A glutamate sits at the centre of a helical surface on the target, a bacterial GntR family transcriptional regulator, where the starting nanobody meets it with hydrophobic, polar and charged side chains.

Target sequence: MIRADIIAGRHPAGGHLREEQLAEAIGVSRTPVREALRRLAAEGLIKFVPNHGAFVNSWSADDLRKIFDLRALLESTAAGQAAPRMTPQAIDRLRELAAGMVELADHRAEGYLERISDLNRAFHDIIMKTADNERLSGSVVRTIEFPIVHRTFQRYRPADLRRSLNHHWELIDAFEARDAEWASAVMRAHVLAAKHVMLSRSPSAGEGDAAAAPRPPARRVKRPTGRL

Starting binder: QVQLVESGGGLVQPGGSLRLSCVDSRSIISRSFPNWYRQAPGKERELVAALAPYIEPIYADSVKGRFTISRDNAKNTVYLQMRDLKPEDTAVYYCNLLDIYTGERSPWGQGTQVTVSS

Predicted complex (target, then binder):
């Protein structure tokens, strides 16, 4: 419940999450709320600030740029290292996942983007595992921010999503050919295309809020940022 | 040349049941994810049901709970079990395959007509 509210924007980025208010709104004691907040912090959706409580994480445009640039380097390297090591079984799994994402995208049932994101994670996990480089995969895990990946899919227009899904098929072709340079190039383009969507369609706080977001529940303490 | 053959349609009373079948002459169902679509007169073709790995079967809201998609890889056949049929289910029904090797959908067959008349 709290995770869904954060993803939907009902708890704005940088917003304070008060245990008592959440417990009252949900109708439970504070203990299960505290446990939920710990899990959300482990996922990177929130952070604890000593003596001030829990807050919804936010990333500046500069943070996103740095994250995506590092992702492009690490993930493309991993795809290249995975290519000569791919087994027919791993490639078949990649095909099933890629096709499943196409089915979800074509049907567009409620929640389909979250499901696509889950299949996408499984797709990339196979690549990381196949690369068999613990140092590299550890760096990828530390760099990939699950909430950012989810938000990327939410911001894709149909053409962006189609391009992203087509990259999966081209990666599979490169893996079947065991072409490390081809696999690395496609993965790099794939990550950089996602970066473009996130940065070009993640408007600066002032302008994007005016154009894209529904009204915040705002009150007096201020506008969405209060410190404008 | 047609590679998918749909059958099992017909005229049925409201509340009745039909089971549609789709046979693939190239025997690629086992490496494909089957779908059923339908097209009512004057309307666009719409997804009715889809099988996909790692997720629950997908159904259009209008048929959820009444229709069941399934397949039999040994018989190279995809099924759509339709129960509690309603006049708005009247349409030509088509199966379609998403080939996991190419990422492409099969050509459309001729379909099978389902008519639900009160």
């Amino acid at each position: 419940m709290i995770r869904a509210d954060i993803i939907a924007g009902r708890h704005p980025a940088g917003g304070h999450l008060r245990e008592e208010q959440l417990a009252e709104a949900i109708g439970v004691s504070r203990t299960p709320v505290r446990e939920a907040l710990r899990r959300l912090a482990a996922e990177g959706l929130i952070k604890f600030v000593p003596n001030h409580g829990a807050f919804v994480n936010s990333w500046s445009a500069d943070d996103l740029r740095k994250i995506f640039d590092l992702r492009a380097l690490l993930e493309s390297t991993a795809a290249g290292q995975a290519a000569p090591r791919m087994t027919p079984q791993a490639i078949d799994r990649l095909r099933e996942l890629a096709a499943g994402m196409v089915e979800l995208a074509d049907h567009r049932a409620e929640g389909y983007l979250e499901r696509i994101s889950d299949l996408n994670r499984a797709f990339h996990d196979i690549i990381m595992k196949t690369a068999d480089n613990e140092r590299l995969s550890g760096s990828v895990v530390r760099t990939i921010e699950f909430p950012i990946v989810h938000r990327t899919f939410q911001r894709y227009r149909p053409a962006d999503l189609r391009r992203s899904l087509n990259h999966h098929w081209e990666l599979i072709d490169a893996f079947e050919a065991r072409d490390a340079e081809w696999a690395s190039a496609v993965m790099r383009a794939h990550v950089l295309a996602a970066k473009h969507v996130m940065l070009s369609r993640s408007p600066s706080a002032g302008e994007g809020d005016a154009a894209a977001a529904p009204r915040p529940p705002a009150r007096r303490v201020k506008r969405p940022t209060g410190r404008l | 040349q047609v590679q998918l053959v749909e059958s099992g349609g017909g005229l049925v009373q409201p509340g009745g049941s039909l089971r549609l079948s789709c046979v693939d002459s190239r025997s690629i169902i086992s490496r494909s994810f089957p779908n059923w679509y339908r097209q009512a007169p004057g309307k666009e073709r719409e997804l009715v049901a889809a099988l996909a790995p790692y997720i629950e079967p997908i159904y259009a809201d209008s048929v959820k709970g009444r229709f069941t998609i399934s397949r039999d890889n040994a018989k190279n056949t995809v099924y759509l079990q339709m129960r509690d049929l309603k006049p708005e289910d009247t349409a030509v029904y088509y199966c379609n395959l998403l080939d996991i090797y190419t990422g492409e959908r099969s050509p459309w067959g001729q379909g099978t007509q389902v008519t639900v008349s009160s």

That glutamate, target E103, lies against binder F33 and L98, hydrogen-bonds with binder N35 and forms a salt bridge with binder R105. All structures and binding effects described here are computed predictions, not experimental findings.

## Trial 1: A50->G

As long as A50->G is included, the binder is predicted to fall far below the starting design, which remains the current lead. Binder A50, in CDR2, only grazes target E103, yet the glycine variant cannot be placed reliably. The methyl group may matter more for supporting the binder's own structure than for that contact.

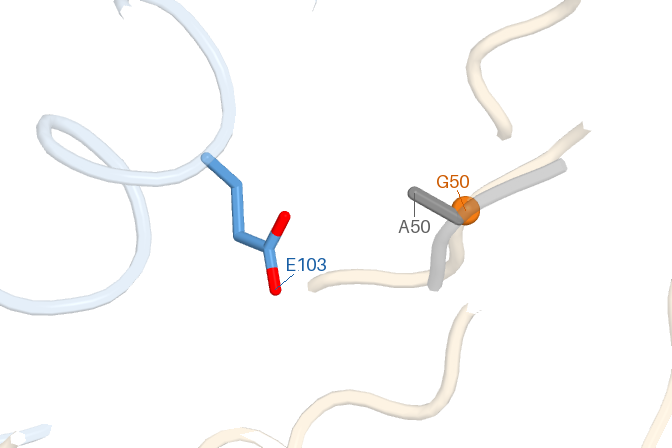
A50->G beside target E103, with the old side chain gray, the new one orange and the target blue. Each close-up shows one of several predicted models, with close polar atoms joined by dashes; only those that persist from model to model count as bonds in the text.

## Trial 2: I55->F

I55->F is evaluated for its effect on binding, and the computed call is favorable, making this the current lead. Both residues at this CDR2 position rest against target L104, while binder F33 loses contact with target E96. The larger ring plausibly covers the hydrophobic surface better.

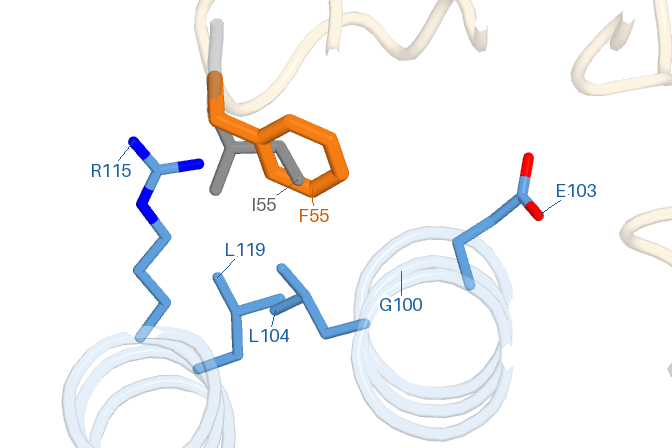
I55->F among target G100, E103, L104, R115 and L119.

## Trial 3: F33->L

If we introduce F33->L, we expect looser binding, so the swap is dropped. In CDR1, leucine keeps the ring's contacts with target A99 and E103 but loses G100. The binder also moves, bringing its F55 against target L119, so the cost cannot be assigned to the lost contact alone.

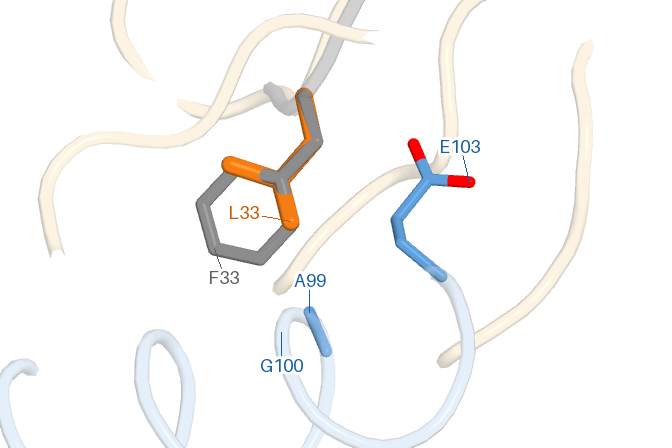
F33->L near target A99, G100 and E103, with the old binder laid onto the new pose.

## Trial 4: A52->G

The A52->G variant is predicted to lose affinity and is not kept. Neither residue at this CDR2 position touches the target consistently, so contacts do not explain the loss. Glycine may make the loop too flexible.

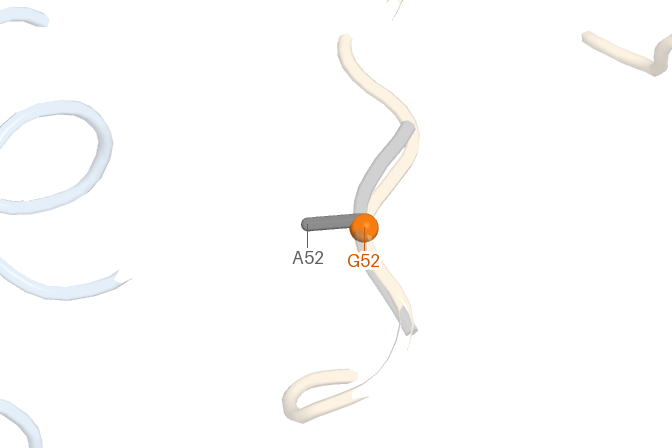
A52->G, with no target residue close enough to be drawn.

## Trial 5: L98->I

With L98->I included, the binder is expected to underperform the current lead by a wide margin. Binder L98, in CDR3, lies across target A99, V102 and E103, whereas the variant finds no dependable binding arrangement. Isoleucine is similarly hydrophobic but branches closer to the backbone, which suggests that shape matters here. Leucine stays.

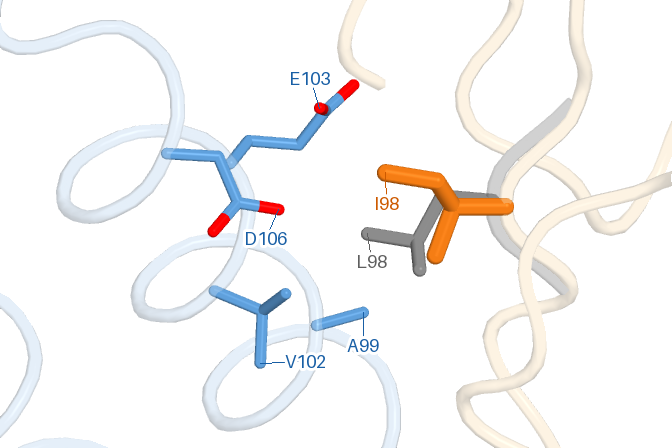
L98->I laid onto the earlier design's pose, beside target A99, V102, E103 and D106.

## Trial 6: F33->M

For F33->M, the call on predicted binding is strongly unfavorable, and the swap is discarded. Binder F33 covers target A99, G100 and E103, but with methionine the binder's placement becomes uncertain. A flexible, unbranched chain may define this packing surface poorly.

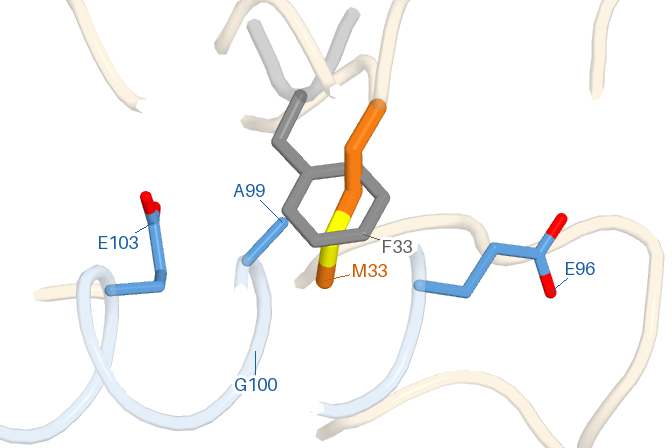
F33->M near target E96, A99, G100 and E103.

## Trial 7: P53->D/G103->R

If we introduce P53->D/G103->R, we see tighter modelled binding, and both swaps enter the current lead. Binder G103, in CDR3, only brushes target W169. Arginine lies against that tryptophan, hydrogen-bonds to its backbone and forms a salt bridge with target D173. In CDR2, P53 has no consistent contact, whereas D53 makes a backbone hydrogen bond with target E96, despite their like charges.

The binder also repositions. Its Y37 gains a hydrogen bond to target E103, its N35 loses one to target H107, and its Y54 now bonds to target E96 through the backbone. Binder F55 leaves target L104 and meets E96. The arginine's chemistry looks suitable, but neither swap can be credited separately.

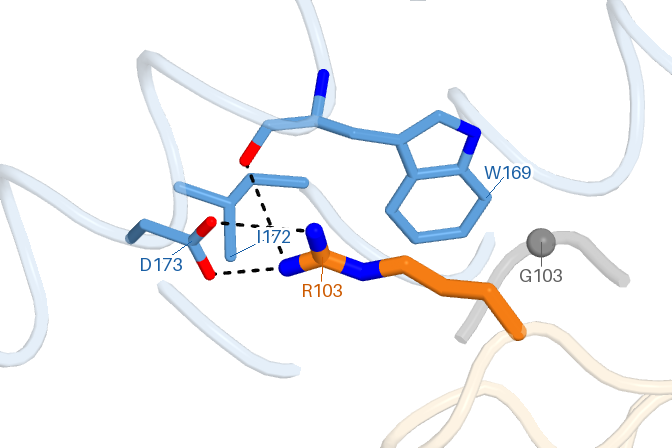
The G103->R swap beside target W169, I172 and D173.

## Trial 8: Y54->R

The Y54->R variant is predicted to suffer a large loss of affinity, so tyrosine stays in CDR2. Arginine keeps the contacts with target R93 and E96, including the backbone hydrogen bond, but loses target D92 as the binder shifts. Replacing an aromatic ring with a positive charge beside target R93 may account for the penalty.

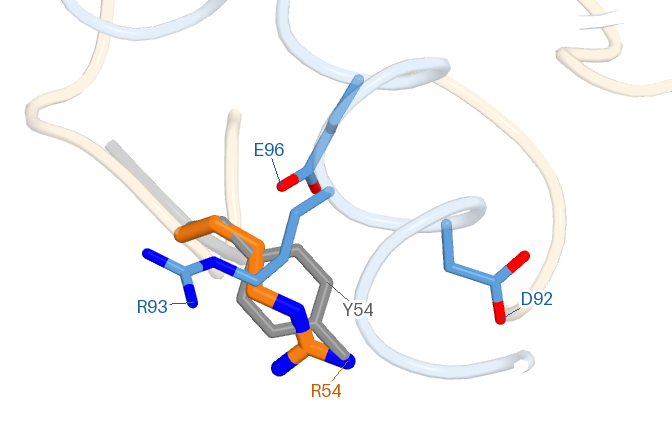
Y54->R beside target D92, R93 and E96.

## Trial 9: A52->G

As long as A52->G is included, the binder is again expected to trail the current lead, and alanine is retained. Both residues now just skim target E96, although the binder's position changes. A second loss without a clear change in contact supports a role for alanine in shaping CDR2.

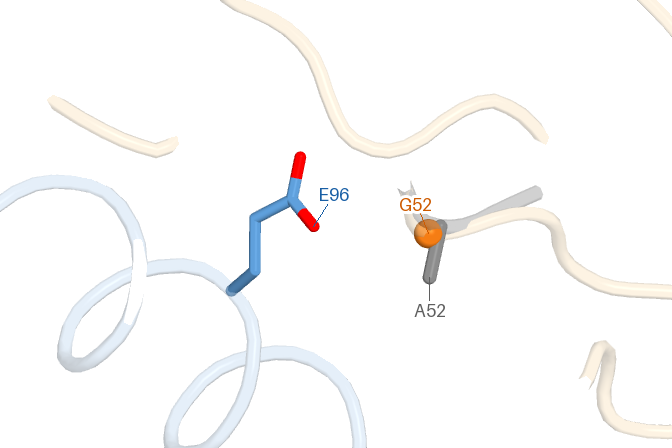
A52->G near target E96.

## Trial 10: F33->I/F55->I

F33->I/F55->I is evaluated for binding, and the computed call is unfavorable, so neither swap is kept. Binder position 33 retains target A99 but loses G100 and E103, while position 55 retains target L119 but loses E96 and L97. As the binder moves, its Y37 loses the hydrogen bond to target E103, and its D53 and Y54 lose theirs to target E96. New contacts from binder E56 to target R115, and from binder I58 to target E103 and H107, apparently do not compensate.

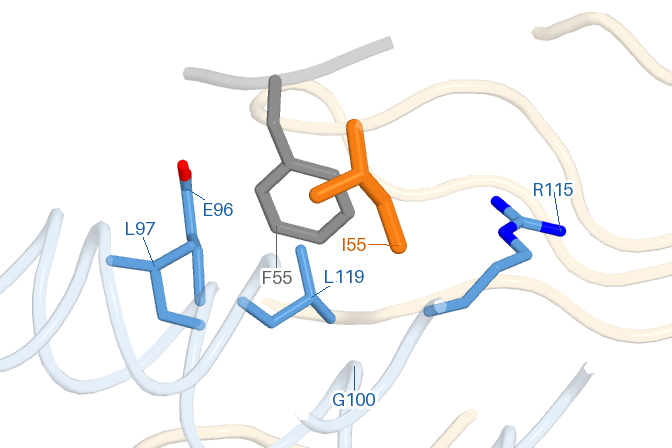
The F55->I swap among target E96, L97, G100, R115 and L119.

## Trial 11: I100->L/R103->N

If we introduce I100->L/R103->N, predicted binding holds about steady, and the current lead is unchanged. In CDR3, leucine preserves the packing against target R95, adds a backbone hydrogen bond to it and reaches target E96. Asparagine still touches and hydrogen-bonds to target W169 but gives up the salt bridge with target D173. Binder Y101 also loses its hydrogen bond to target D92. These gains and losses may cancel.

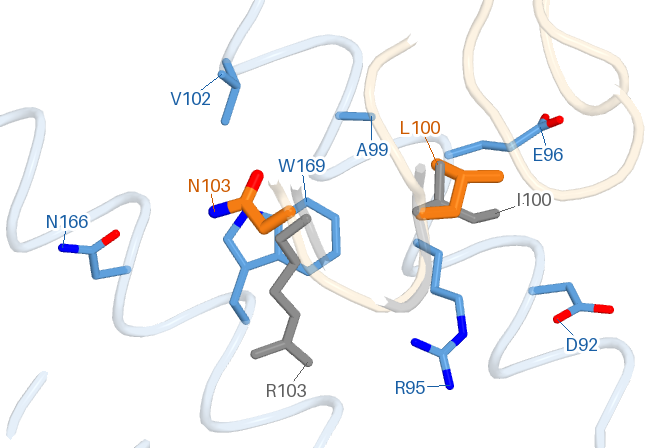
I100->L/R103->N with target residues including D92, R95, E96 and W169.

## Trial 12: N35->R/Y101->E

The N35->R/Y101->E variant is expected to keep roughly the affinity of the current lead and is not adopted. In CDR1, arginine replaces a hydrogen bond to target E103 with a salt bridge. In CDR3, glutamate stays against target R95 but loses tyrosine's hydrogen bond to target D92 and sits near the like-charged target E176. The shifted binder gains hydrogen bonds to target R115 and E110, while its L98 loses target A99. One swap may offset the other, though neither is tested alone.

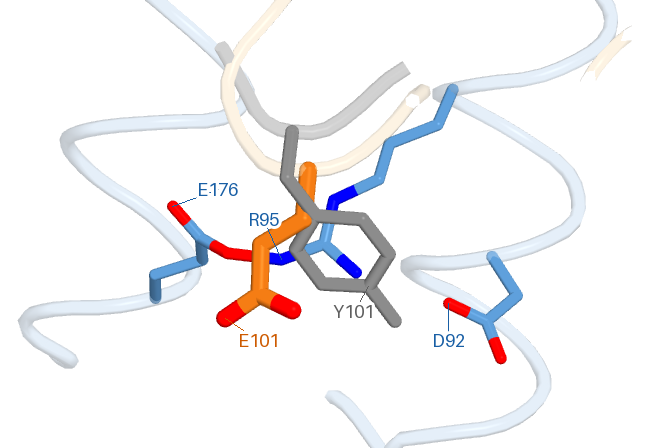
The Y101->E swap near target D92, R95 and E176.

## Trial 13: R105->Y

With R105->Y included, the binder is predicted to underperform the current lead, so arginine stays. Binder R105, in CDR3, forms salt bridges with target E103 and D106. Tyrosine touches and hydrogen-bonds to E103 alone, and the binder shifts, bringing its F33 against target E96. A neutral ring seems a poor substitute for positive charge at this acidic patch.

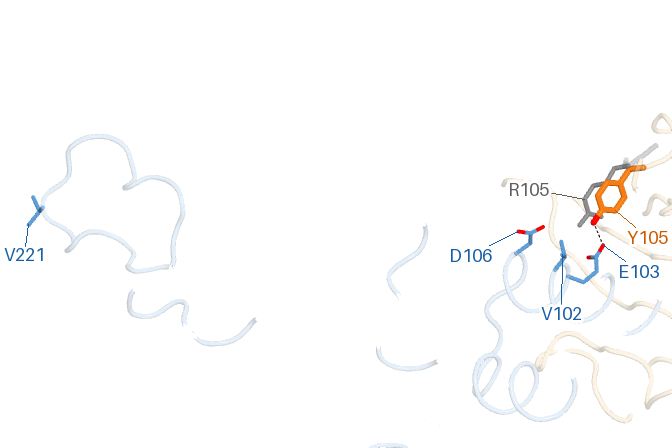
R105->Y near target V102, E103, D106 and V221.

## Trial 14: F55->V

For F55->V, the call on modelled binding is unfavorable, and phenylalanine is retained. Valine still reaches target L97 and L119 but loses E96 as the binder moves. Together with the earlier gain over isoleucine, this suggests that the site prefers a broad ring to a smaller branched chain.

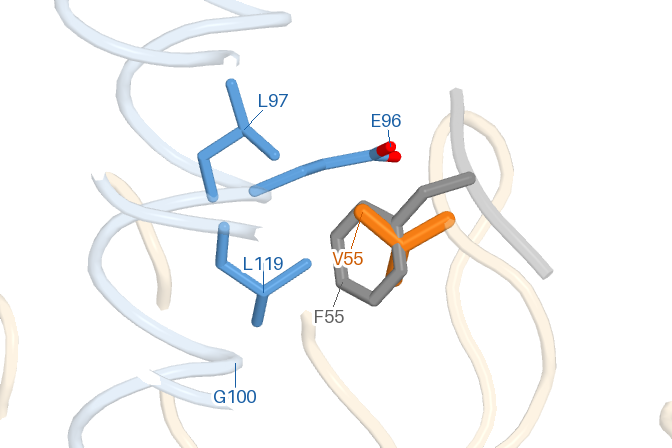
F55->V among target E96, L97, G100 and L119.

## Trial 15: F33->L

If we introduce F33->L now, we expect tighter binding, and the variant becomes the current lead. As in trial 3, leucine keeps target A99 and E103 and loses G100. This time the binder stays in place, and its L98 gains contact with target V102 and E103. The two backgrounds differ only by P53->D/G103->R, so the arrangement adopted with that pair may suit the smaller side chain.

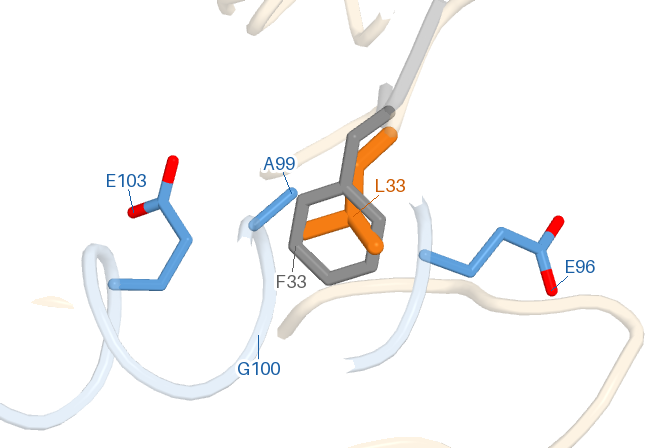
F33->L near target E96, A99, G100 and E103.

## The final design and the target's preferences

The best design carries F33->L/P53->D/I55->F/G103->R. It is predicted to bind far better than the start, with moderate confidence in the modelled interface.

Final binder: QVQLVESGGGLVQPGGSLRLSCVDSRSIISRSLPNWYRQAPGKERELVAALADYFEPIYADSVKGRFTISRDNAKNTVYLQMRDLKPEDTAVYYCNLLDIYTRERSPWGQGTQVTVSS

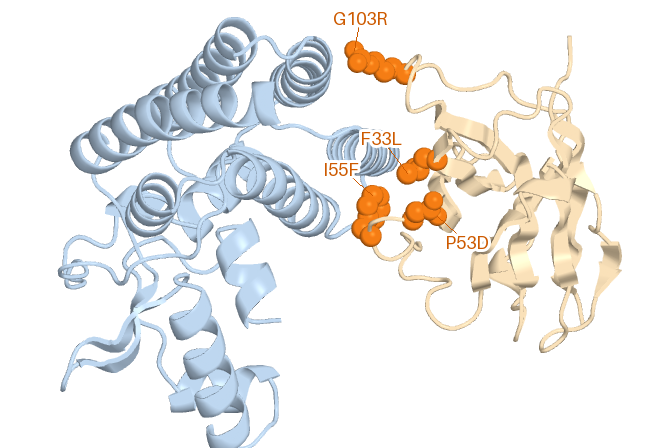
The whole final complex, with the target pale blue, the binder pale orange and side chains that differ from the start as orange spheres.

The predictions favor a binder that surrounds target E103 with hydrogen-bond donors, N35 and Y37, and a positive R105 that also reaches target D106. Beside these, they favor leucine at binder positions 98 and 33 over target A99 and E103, although L33 beats phenylalanine only with D53 and R103 present. In CDR2, they favor aromatic Y54 and F55 against the surface formed by target R93, E96, L97 and L119. Binder R103 extends the interface to target W169 and D173, though its salt bridge appears dispensable when I100->L accompanies the loss.

The predictions disfavor glycine at binder positions 50 and 52, methionine at 33, arginine at 54, smaller branched residues at 55, isoleucine at 98 and tyrosine at 105. They also favor retesting a rejected swap once the binder has settled into a different position.